# Mutating a minibinder against an XRE-family transcriptional regulator

The target is a transcriptional regulator with an XRE-family HTH domain, from Hyphomicrobiales.

Target sequence: MTPHQKALKSALEFRVRLKAARKNVGLTQEELVAIAECSAVTLSKLETGVNRPTYEILVSLAYALDVSPNALIGWDSDPPSQTEAAKKEQLTRLMLLAEHLSDEWIEQLVSIAEKASR

Starting binder sequence: SSRREELEALMREYLERAERSTDPEEIKLSYLAAALIAFFLGDPRAPEYLDRAAEAYERVMAQR

Modelled complex:
């Protein structure tokens, strides 16, 4: 993919990454807009993919969600093969979905990872 | 049994737990566990299990 094609993919997938990041920290859209100081209409259009964020909105959302802007745009410092990109996407999704697990569930996931790496 | 066989059995247990549960949080967590195991096994179904976990996650958030 060219740099421009990578940018288009990042923009198209932004809604998925934003919604997952918001849900992973347990915030409603209303709670997030209060923290990020944007409108509910702005956030709704971003999460449905109708709009793309301005620079300031992207940075505000990243701070409000306590994530790197890279997590929201899907930045990868190494341009890996399609298979490696898919693996990195799986790990990113898993980490986002796991951030608010109870201690019991965190221990179960850690146990699985330890068993798998032996 | 081998490490792979143990992981496959564990993955199946989490998939069954997810399928029988009516609690969206338990469904989410069970599919997450299954997805992690599938990822380590190189099982091509790992993305499918992540999709199901994300769907259950959306239901958990809708209840809050």
């Amino acid at each position: 993919m060219t740099p421009h094609q990578k940018a288009l993919k990042s923009a198209l997938e932004f809604r998925v990454r934003l919604k997952a990041a918001r849900k992973n920290v347990g915030l409603t859209q209303e709670e997030l807009v209060a923290i990020a100081e944007c409108s509910a209409v702005t956030l709704s259009k971003l999460e449905t993919g109708v709009n793309r964020p301005t620079y300031e909105i992207l940075v505000s959302l990243a701070y409000a969600l306590d994530v790197s802007p890279n997590a929201l745009i899907g930045w990868d410092s190494d341009p890996p093969s399609q298979t490696e990109a898919a693996k990195k996407e799986q790990l990113t999704r898993l980490m986002l979905l796991a951030e608010h697990l109870s201690d019991e569930w965190i221990e179960q996931l850690v146990s699985i990872a330890e068993k798998a790496s032996r | 049994s081998s490490r792979r066989e143990e992981l496959e059995a564990l993955m199946r247990e989490y998939l069954e737990r997810a399928e029988r549960s009516t609690d969206p949080e338990e469904i989410k967590l069970s599919y997450l566990a299954a997805a992690l195991i599938a990822f380590f096994l190189g099982d091509p179904r790992a993305p499918e299990y992540l999709d199901r976990a994300a769907e259950a996650y959306e239901r958990v958030m809708a209840q809050r």

All structures and binding outcomes here are computed predictions, and none has been measured.

## R17M, F40I, A54V and M61G

Q: The template, meaning the best design so far, is initially the starting binder, which has no reliable placement on the target. Do you expect R17M, F40I, A54V and M61G to push its affinity up or down?

A: Down, by prediction. The variant also lacks a reliable placement, so contacts cannot explain the drop.

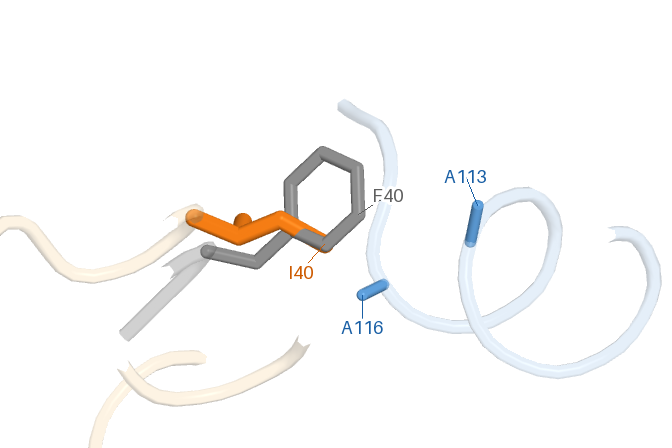
F40I with target Ala113 and Ala116; close-ups show the old side chain in gray, the new one in orange and target residues in blue. In every panel, a dashed line is a polar contact in that particular model; a bond that most other predictions lack is treated as absent in the text.

## F40Y, L50W, Y57L and M61Q

Q: Is it harmful or helpful to combine F40Y in binder helix 2 with L50W, Y57L and M61Q in helix 3?

A: Harmful, the prediction suggests. The binding geometry remains uncertain, and no single mutation can be blamed.

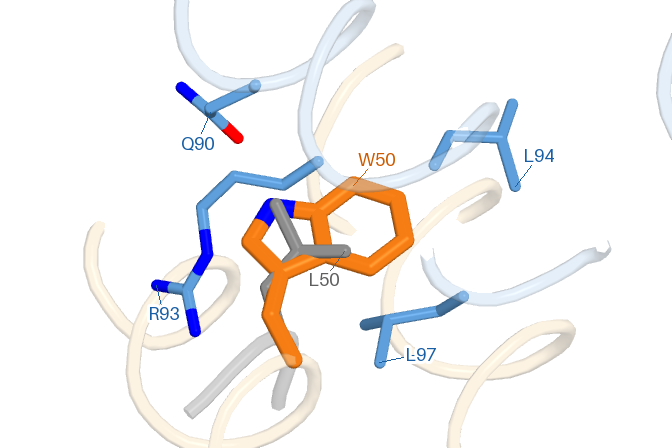
L50W with target Gln90, Arg93, Leu94 and Leu97.

## R3K, R17K, P47G and R64Y

Q: How should a variant with R3K and R17K in helix 1, P47G in helix 3 and R64Y at the chain's end rank against the template?

A: About level in predicted binding. It still has no convincing fit, and the template stays.

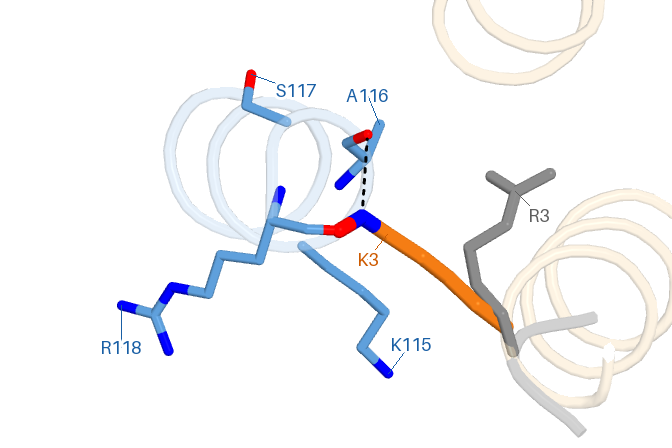
R3K with target Lys115, Ala116, Ser117 and Arg118.

## R3E, L36I, A53M and A54L

Q: R3E reverses a charge, L36I moves a side-chain branch, and A53M and A54L add bulk to helix 3. Is this a gain-of-affinity combination?

A: No, it reduces predicted affinity. Without a trustworthy complex, the cause stays open.

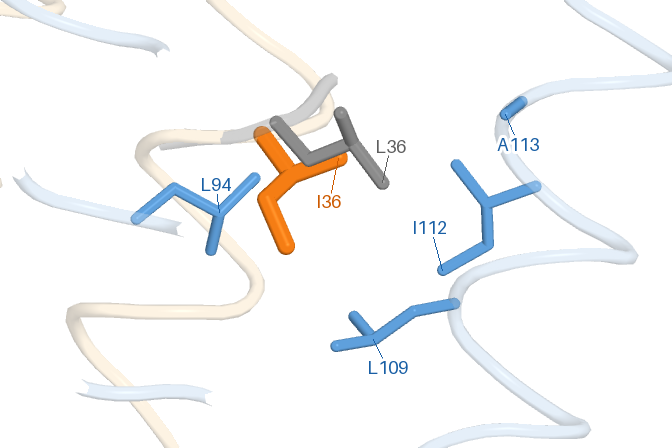
L36I with target Leu94, Leu109, Ile112 and Ala113.

## L29V, F39D, D51Q and M61W

Q: How do L29V and F39D in helix 2, together with D51Q and M61W in helix 3, change affinity?

A: They probably lower it, as computed. There are no dependable contacts to show why.

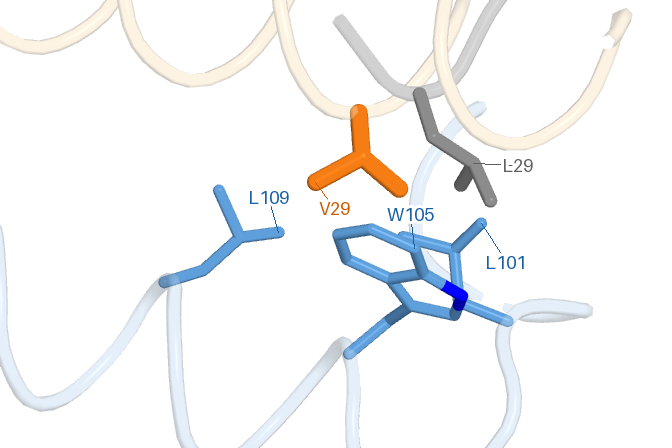
L29V with target Leu101, Trp105 and Leu109.

## L29I and F40W

Q: Would the binder bind better or worse after L29I and F40W, which reshape hydrophobic side chains on helix 2?

A: Worse, according to the prediction. Its position on the target is again unresolved, leaving the result unexplained.

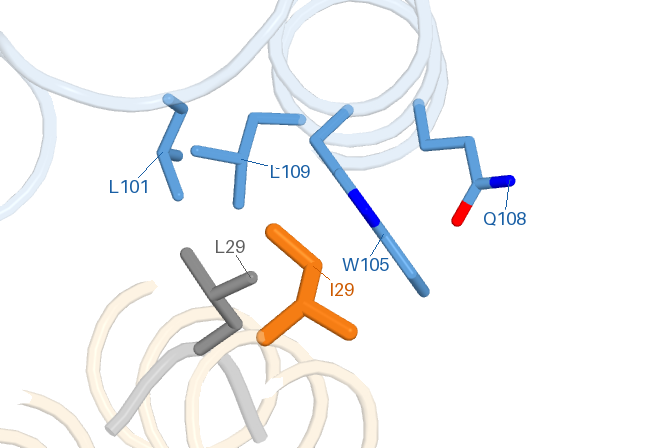
L29I with target Leu101, Trp105, Gln108 and Leu109.

## L32E, L36Q, F39I and D51N

Q: L32E and L36Q make helix 2 more polar, F39I removes a ring, and D51N removes a charge. In your view, does affinity go up or down?

A: Predicted affinity goes down. Losing hydrophobic surface may matter, but the placement is too doubtful to confirm this.

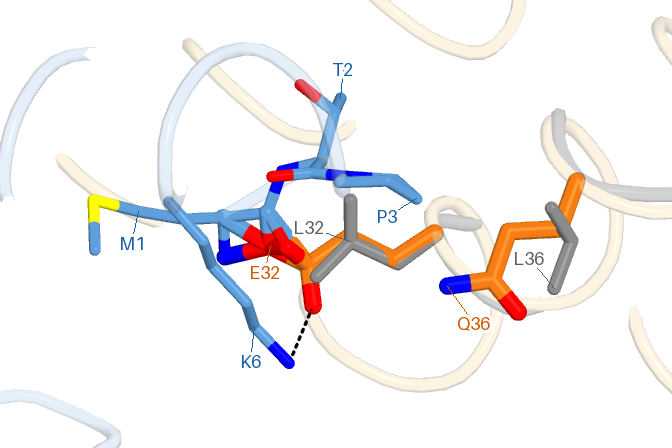
L32E and L36Q with target Met1, Thr2, Pro3 and Lys6, the old binder overlaid on the new pose.

## K28L and P47D

Q: K28L replaces a lysine in helix 2 and P47D a proline in helix 3, neither with assignable contacts. Is the pair harmful or helpful?

A: Helpful, with a large predicted gain, and this variant becomes the template. The binder now has a defined placement: its Leu28 rests against target Leu101, and its Asp47 touches and hydrogen-bonds to target Gln90. Leucine plausibly suits a nonpolar neighbor better than charged lysine does, while aspartate offers a hydrogen-bonding side chain that proline lacks. Credit cannot be divided between them.

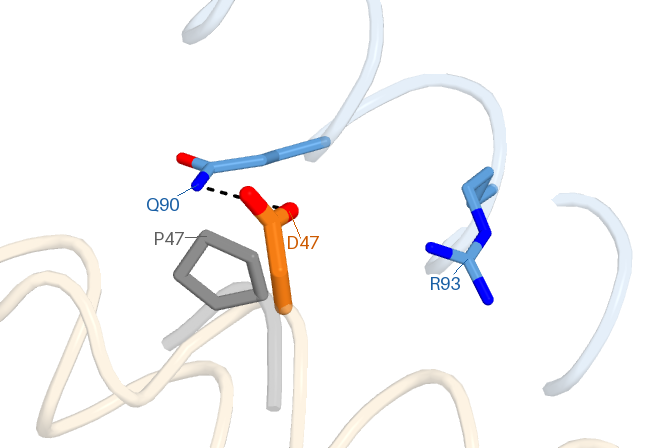
P47D with target Gln90 and Arg93.

## D47Y

Q: Binder Asp47 hydrogen-bonds to target Gln90. Where should D47Y rank against the template?

A: Below it in predicted binding. Tyr47 lies against target Pro80 and Gln90 and bonds to the backbone of target Ser81. However, the bond to Gln90 disappears, as does a backbone hydrogen bond between binder Leu50 and target Arg93. These losses seem to outweigh the new contacts.

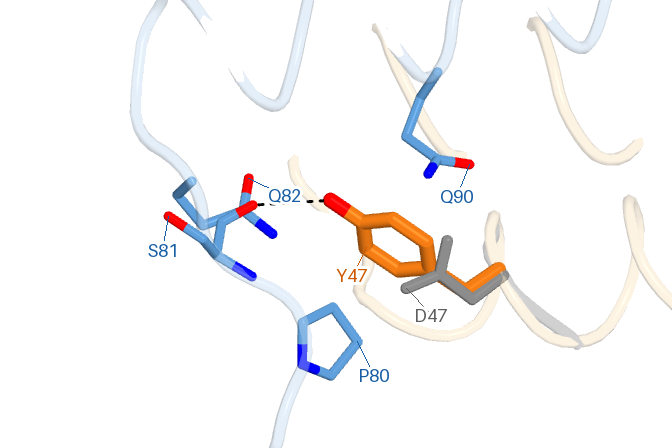
D47Y with target Pro80, Ser81, Gln82 and Gln90, the old binder overlaid on the new pose.

## L29F

Q: Binder Leu29, in helix 2, contacts target Trp105 and Leu109. Is L29F a gain-of-affinity mutation?

A: Yes, predicted affinity improves greatly, and L29F joins the template. Phe29 keeps those partners and also reaches target Gln108 and Ile112. Nearby, binder Glu25 gains contact with target Leu101 and a hydrogen bond to the target's Ser102 backbone, while binder Glu26 meets Trp105. The broad ring probably covers this largely hydrophobic surface better than an aliphatic side chain can.

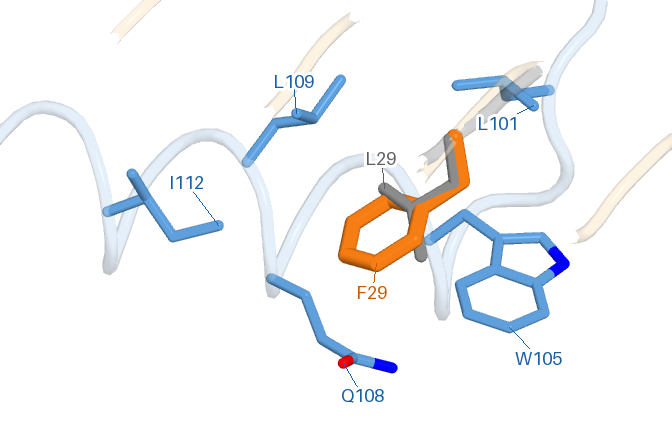
L29F with target Leu101, Trp105, Gln108, Leu109 and Ile112, the old binder overlaid on the new pose.

## E8R

Q: Binder Glu8, in helix 1, has no lasting contact with the target. How does E8R change affinity?

A: It probably leaves it unchanged, as modelled, and the template stays. Arg8 has no steady partner either, which may be why reversing the charge matters so little.

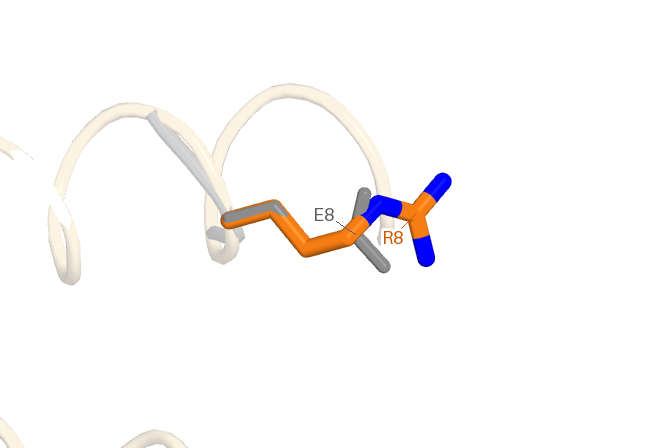
E8R, the old binder overlaid on the new pose, with no target residue near enough to draw.

## E8R, Y31W, A46I and A53G

Q: Binder Glu8 and Tyr31 make no steady target contact, while binder Ala46 and Ala53 only graze target Gln90 and Leu97, respectively. Would binding be better or worse after E8R, Y31W, A46I and A53G?

A: Better, by prediction, and all four enter the template. Ile46 now sits against Gln90, Gly53 still only brushes Leu97, and Arg8 and Trp31 stay unengaged. Binder Glu25 gains a hydrogen bond to target Ser102, though binder Phe39 and Asp47 stop packing against Gln90. The longer reach of isoleucine may help, as might changes within the binder, but no mutation can be singled out.

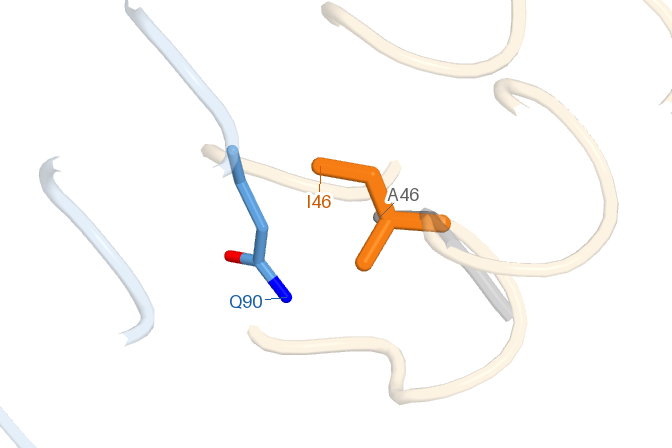
A46I with target Gln90, the old binder overlaid on the new pose.

## L10F and L28F

Q: Binder Leu10 just brushes target Lys115, and binder Leu28 leans on target Leu101. Are L10F and L28F together harmful or helpful?

A: Apparently harmful to predicted binding. Phe10 contacts target Ile112 and Lys115, and Phe28 spreads over target Leu97, His100 and Leu101. Yet binder Glu25, Tyr57 and Met61 lose their packing against Leu101, Leu97 and His100, respectively. The ring at position 28 may crowd out its neighbors, although L10F could also be responsible.

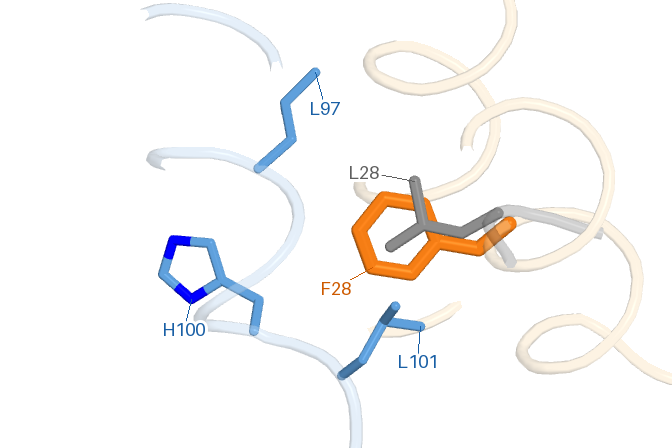
L28F with target Leu97, His100 and Leu101.

## A33L and L50V

Q: Binder Ala33 lightly touches target Leu109 and Ile112, while binder Leu50 lies against target Gln90, Arg93 and Leu94. How should A33L with L50V rank against the template?

A: Far below it in predicted binding. The binder no longer has a reliable placement. Leucine may be too bulky at position 33, or valine too short and too poor a helix former at position 50; this pair cannot distinguish the possibilities.

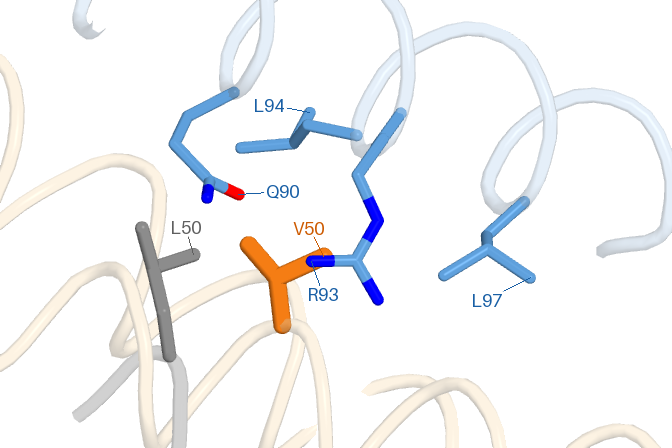
L50V with target Gln90, Arg93, Leu94 and Leu97.

## L28N

Q: Binder Leu28 contacts target Leu101. Is L28N a gain-of-affinity mutation?

A: No, it reduces computed affinity. Asn28 still touches Leu101 and hydrogen-bonds to the target's Leu97 backbone, but binder Glu25 loses a bond to target Ser102, and binder Leu32 leaves target Leu109. Burying a polar amide among leucines probably costs more than the new bond repays.

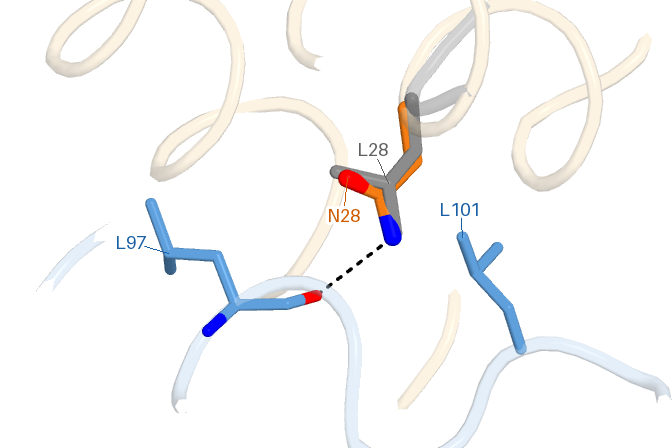
L28N with target Leu97 and Leu101.

## F39Y

Q: Binder Phe39, in helix 2, rests on target Lys87 and Leu91. How does F39Y change affinity?

A: Predicted affinity stays about the same, so the template keeps phenylalanine. Tyr39 has the same partners, suggesting that the ring does the work and the hydroxyl adds little.

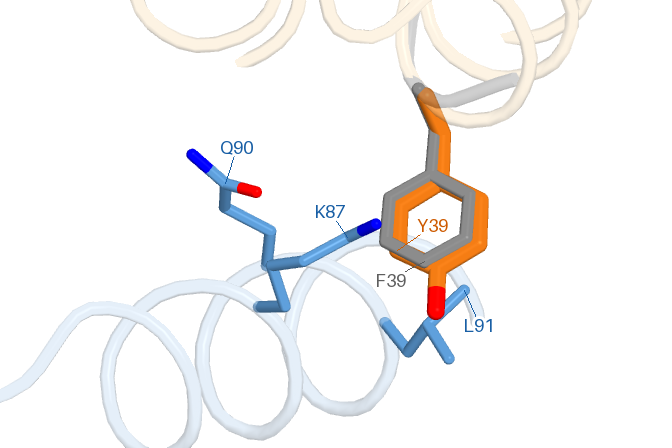
F39Y with target Lys87, Gln90 and Leu91.

## L50R and M61H

Q: Binder Leu50 contacts target Gln90, Arg93 and Leu94, and binder Met61 contacts target His100. Would binding be better or worse after L50R and M61H?

A: Worse, the prediction suggests. Arg50 still touches Arg93 and Leu94, but brings its positive charge close to that of Arg93, and His61 has no steady partner. The salt bridge from binder Asp51 to Arg93 and the hydrogen bond from binder Asp47 to Gln90 both vanish. Charge repulsion is a plausible cause, though losing the His100 contact may contribute.

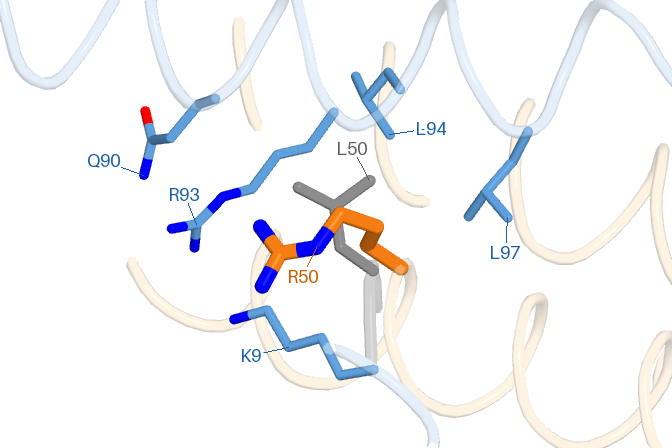
L50R with target Lys9, Gln90, Arg93, Leu94 and Leu97.

## R17I, F40S, Y57F and M61T

Q: Binder Arg17 touches target Trp105, and binder Phe40 covers target Ala113, Ala116 and Ser117. Binder Tyr57 meets target Leu12, Leu97 and His100, the last shared with binder Met61. Would you expect better or worse binding after R17I, F40S, Y57F and M61T?

A: Worse, as computed. Ile17 and Thr61 lose steady contact, and Phe57 no longer reaches Leu12. Ser40 retains only Ala116, gaining a hydrogen bond to its backbone. Every replacement is smaller, so reduced coverage is a likely reason, with each mutation's share unknown.

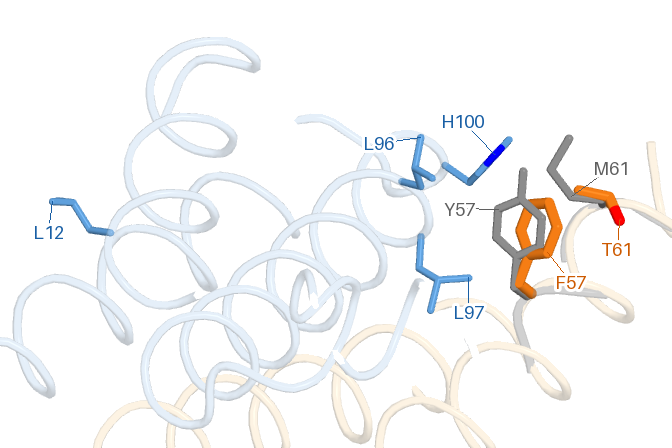
Y57F and M61T with target Leu12, Leu96, Leu97 and His100.

## L7M

Q: Binder Leu7, in helix 1, sits against target Ala116. Do you think L7M pushes affinity up or down?

A: Neither direction, it seems from the prediction, and the template stays. Met7 also reaches target Lys115, which forms a salt bridge with binder Glu6. The contacts do not explain why these additions bring no clear gain.

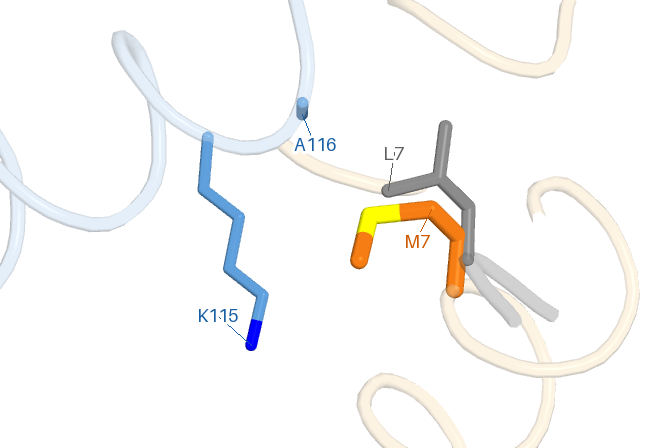
L7M with target Lys115 and Ala116.

## The best design

The best design carries E8R, K28L, L29F, Y31W, A46I, P47D and A53G. It is predicted to bind far better than the starting binder, with a confidently modelled interface.

Final sequence: SSRREELRALMREYLERAERSTDPEEILFSWLAAALIAFFLGDPRIDEYLDRGAEAYERVMAQR

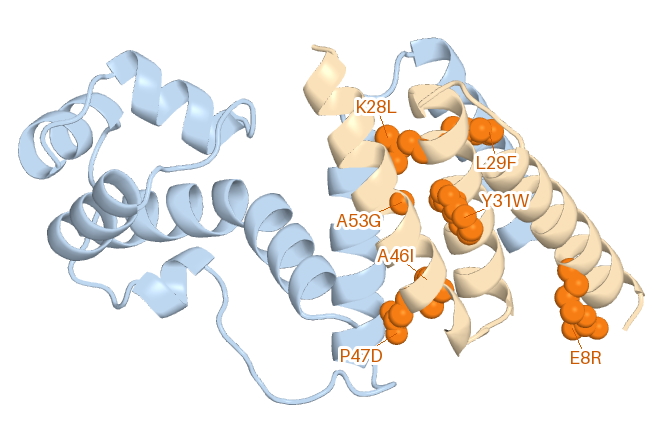
The final complex, with the target in pale blue, the binder in pale orange and side chains that differ from the start as orange spheres.

## What this target wants from a binder

The predictions favor a hydrophobic face on binder helix 2, laid against the target's leucine-rich helices. The clearest preferences are leucine at binder position 28, beside target Leu101, and phenylalanine at 29, across target Trp105, Gln108, Leu109 and Ile112. Binder Leu32, Leu36, Ile37, Phe39 and Phe40 extend this face, and tyrosine serves about equally at 39.

On helix 3, the favored design pairs packing with polar contacts. Binder Ile46 and Leu50 lie against target Gln90, to which binder Asp47 hydrogen-bonds, and binder Tyr57 and Met61 cover target His100. Acidic binder residues Asp51 and Glu58 form salt bridges with target Arg93 and Arg52, while binder Glu25, on helix 2, bonds to target Ser102. Most of these roles are inferred from the modelled complex without an isolating mutation.

The predictions disfavor asparagine at binder position 28 and tyrosine at 47. Less certainly, since the mutations come in groups, they disfavor a ring at 28, a positive charge at 50, extra bulk at 33 combined with a shorter residue at 50, and trimming 17, 40, 57 and 61 together. Above all, they favor new contacts that leave the existing hydrophobic packing and hydrogen bonds largely intact.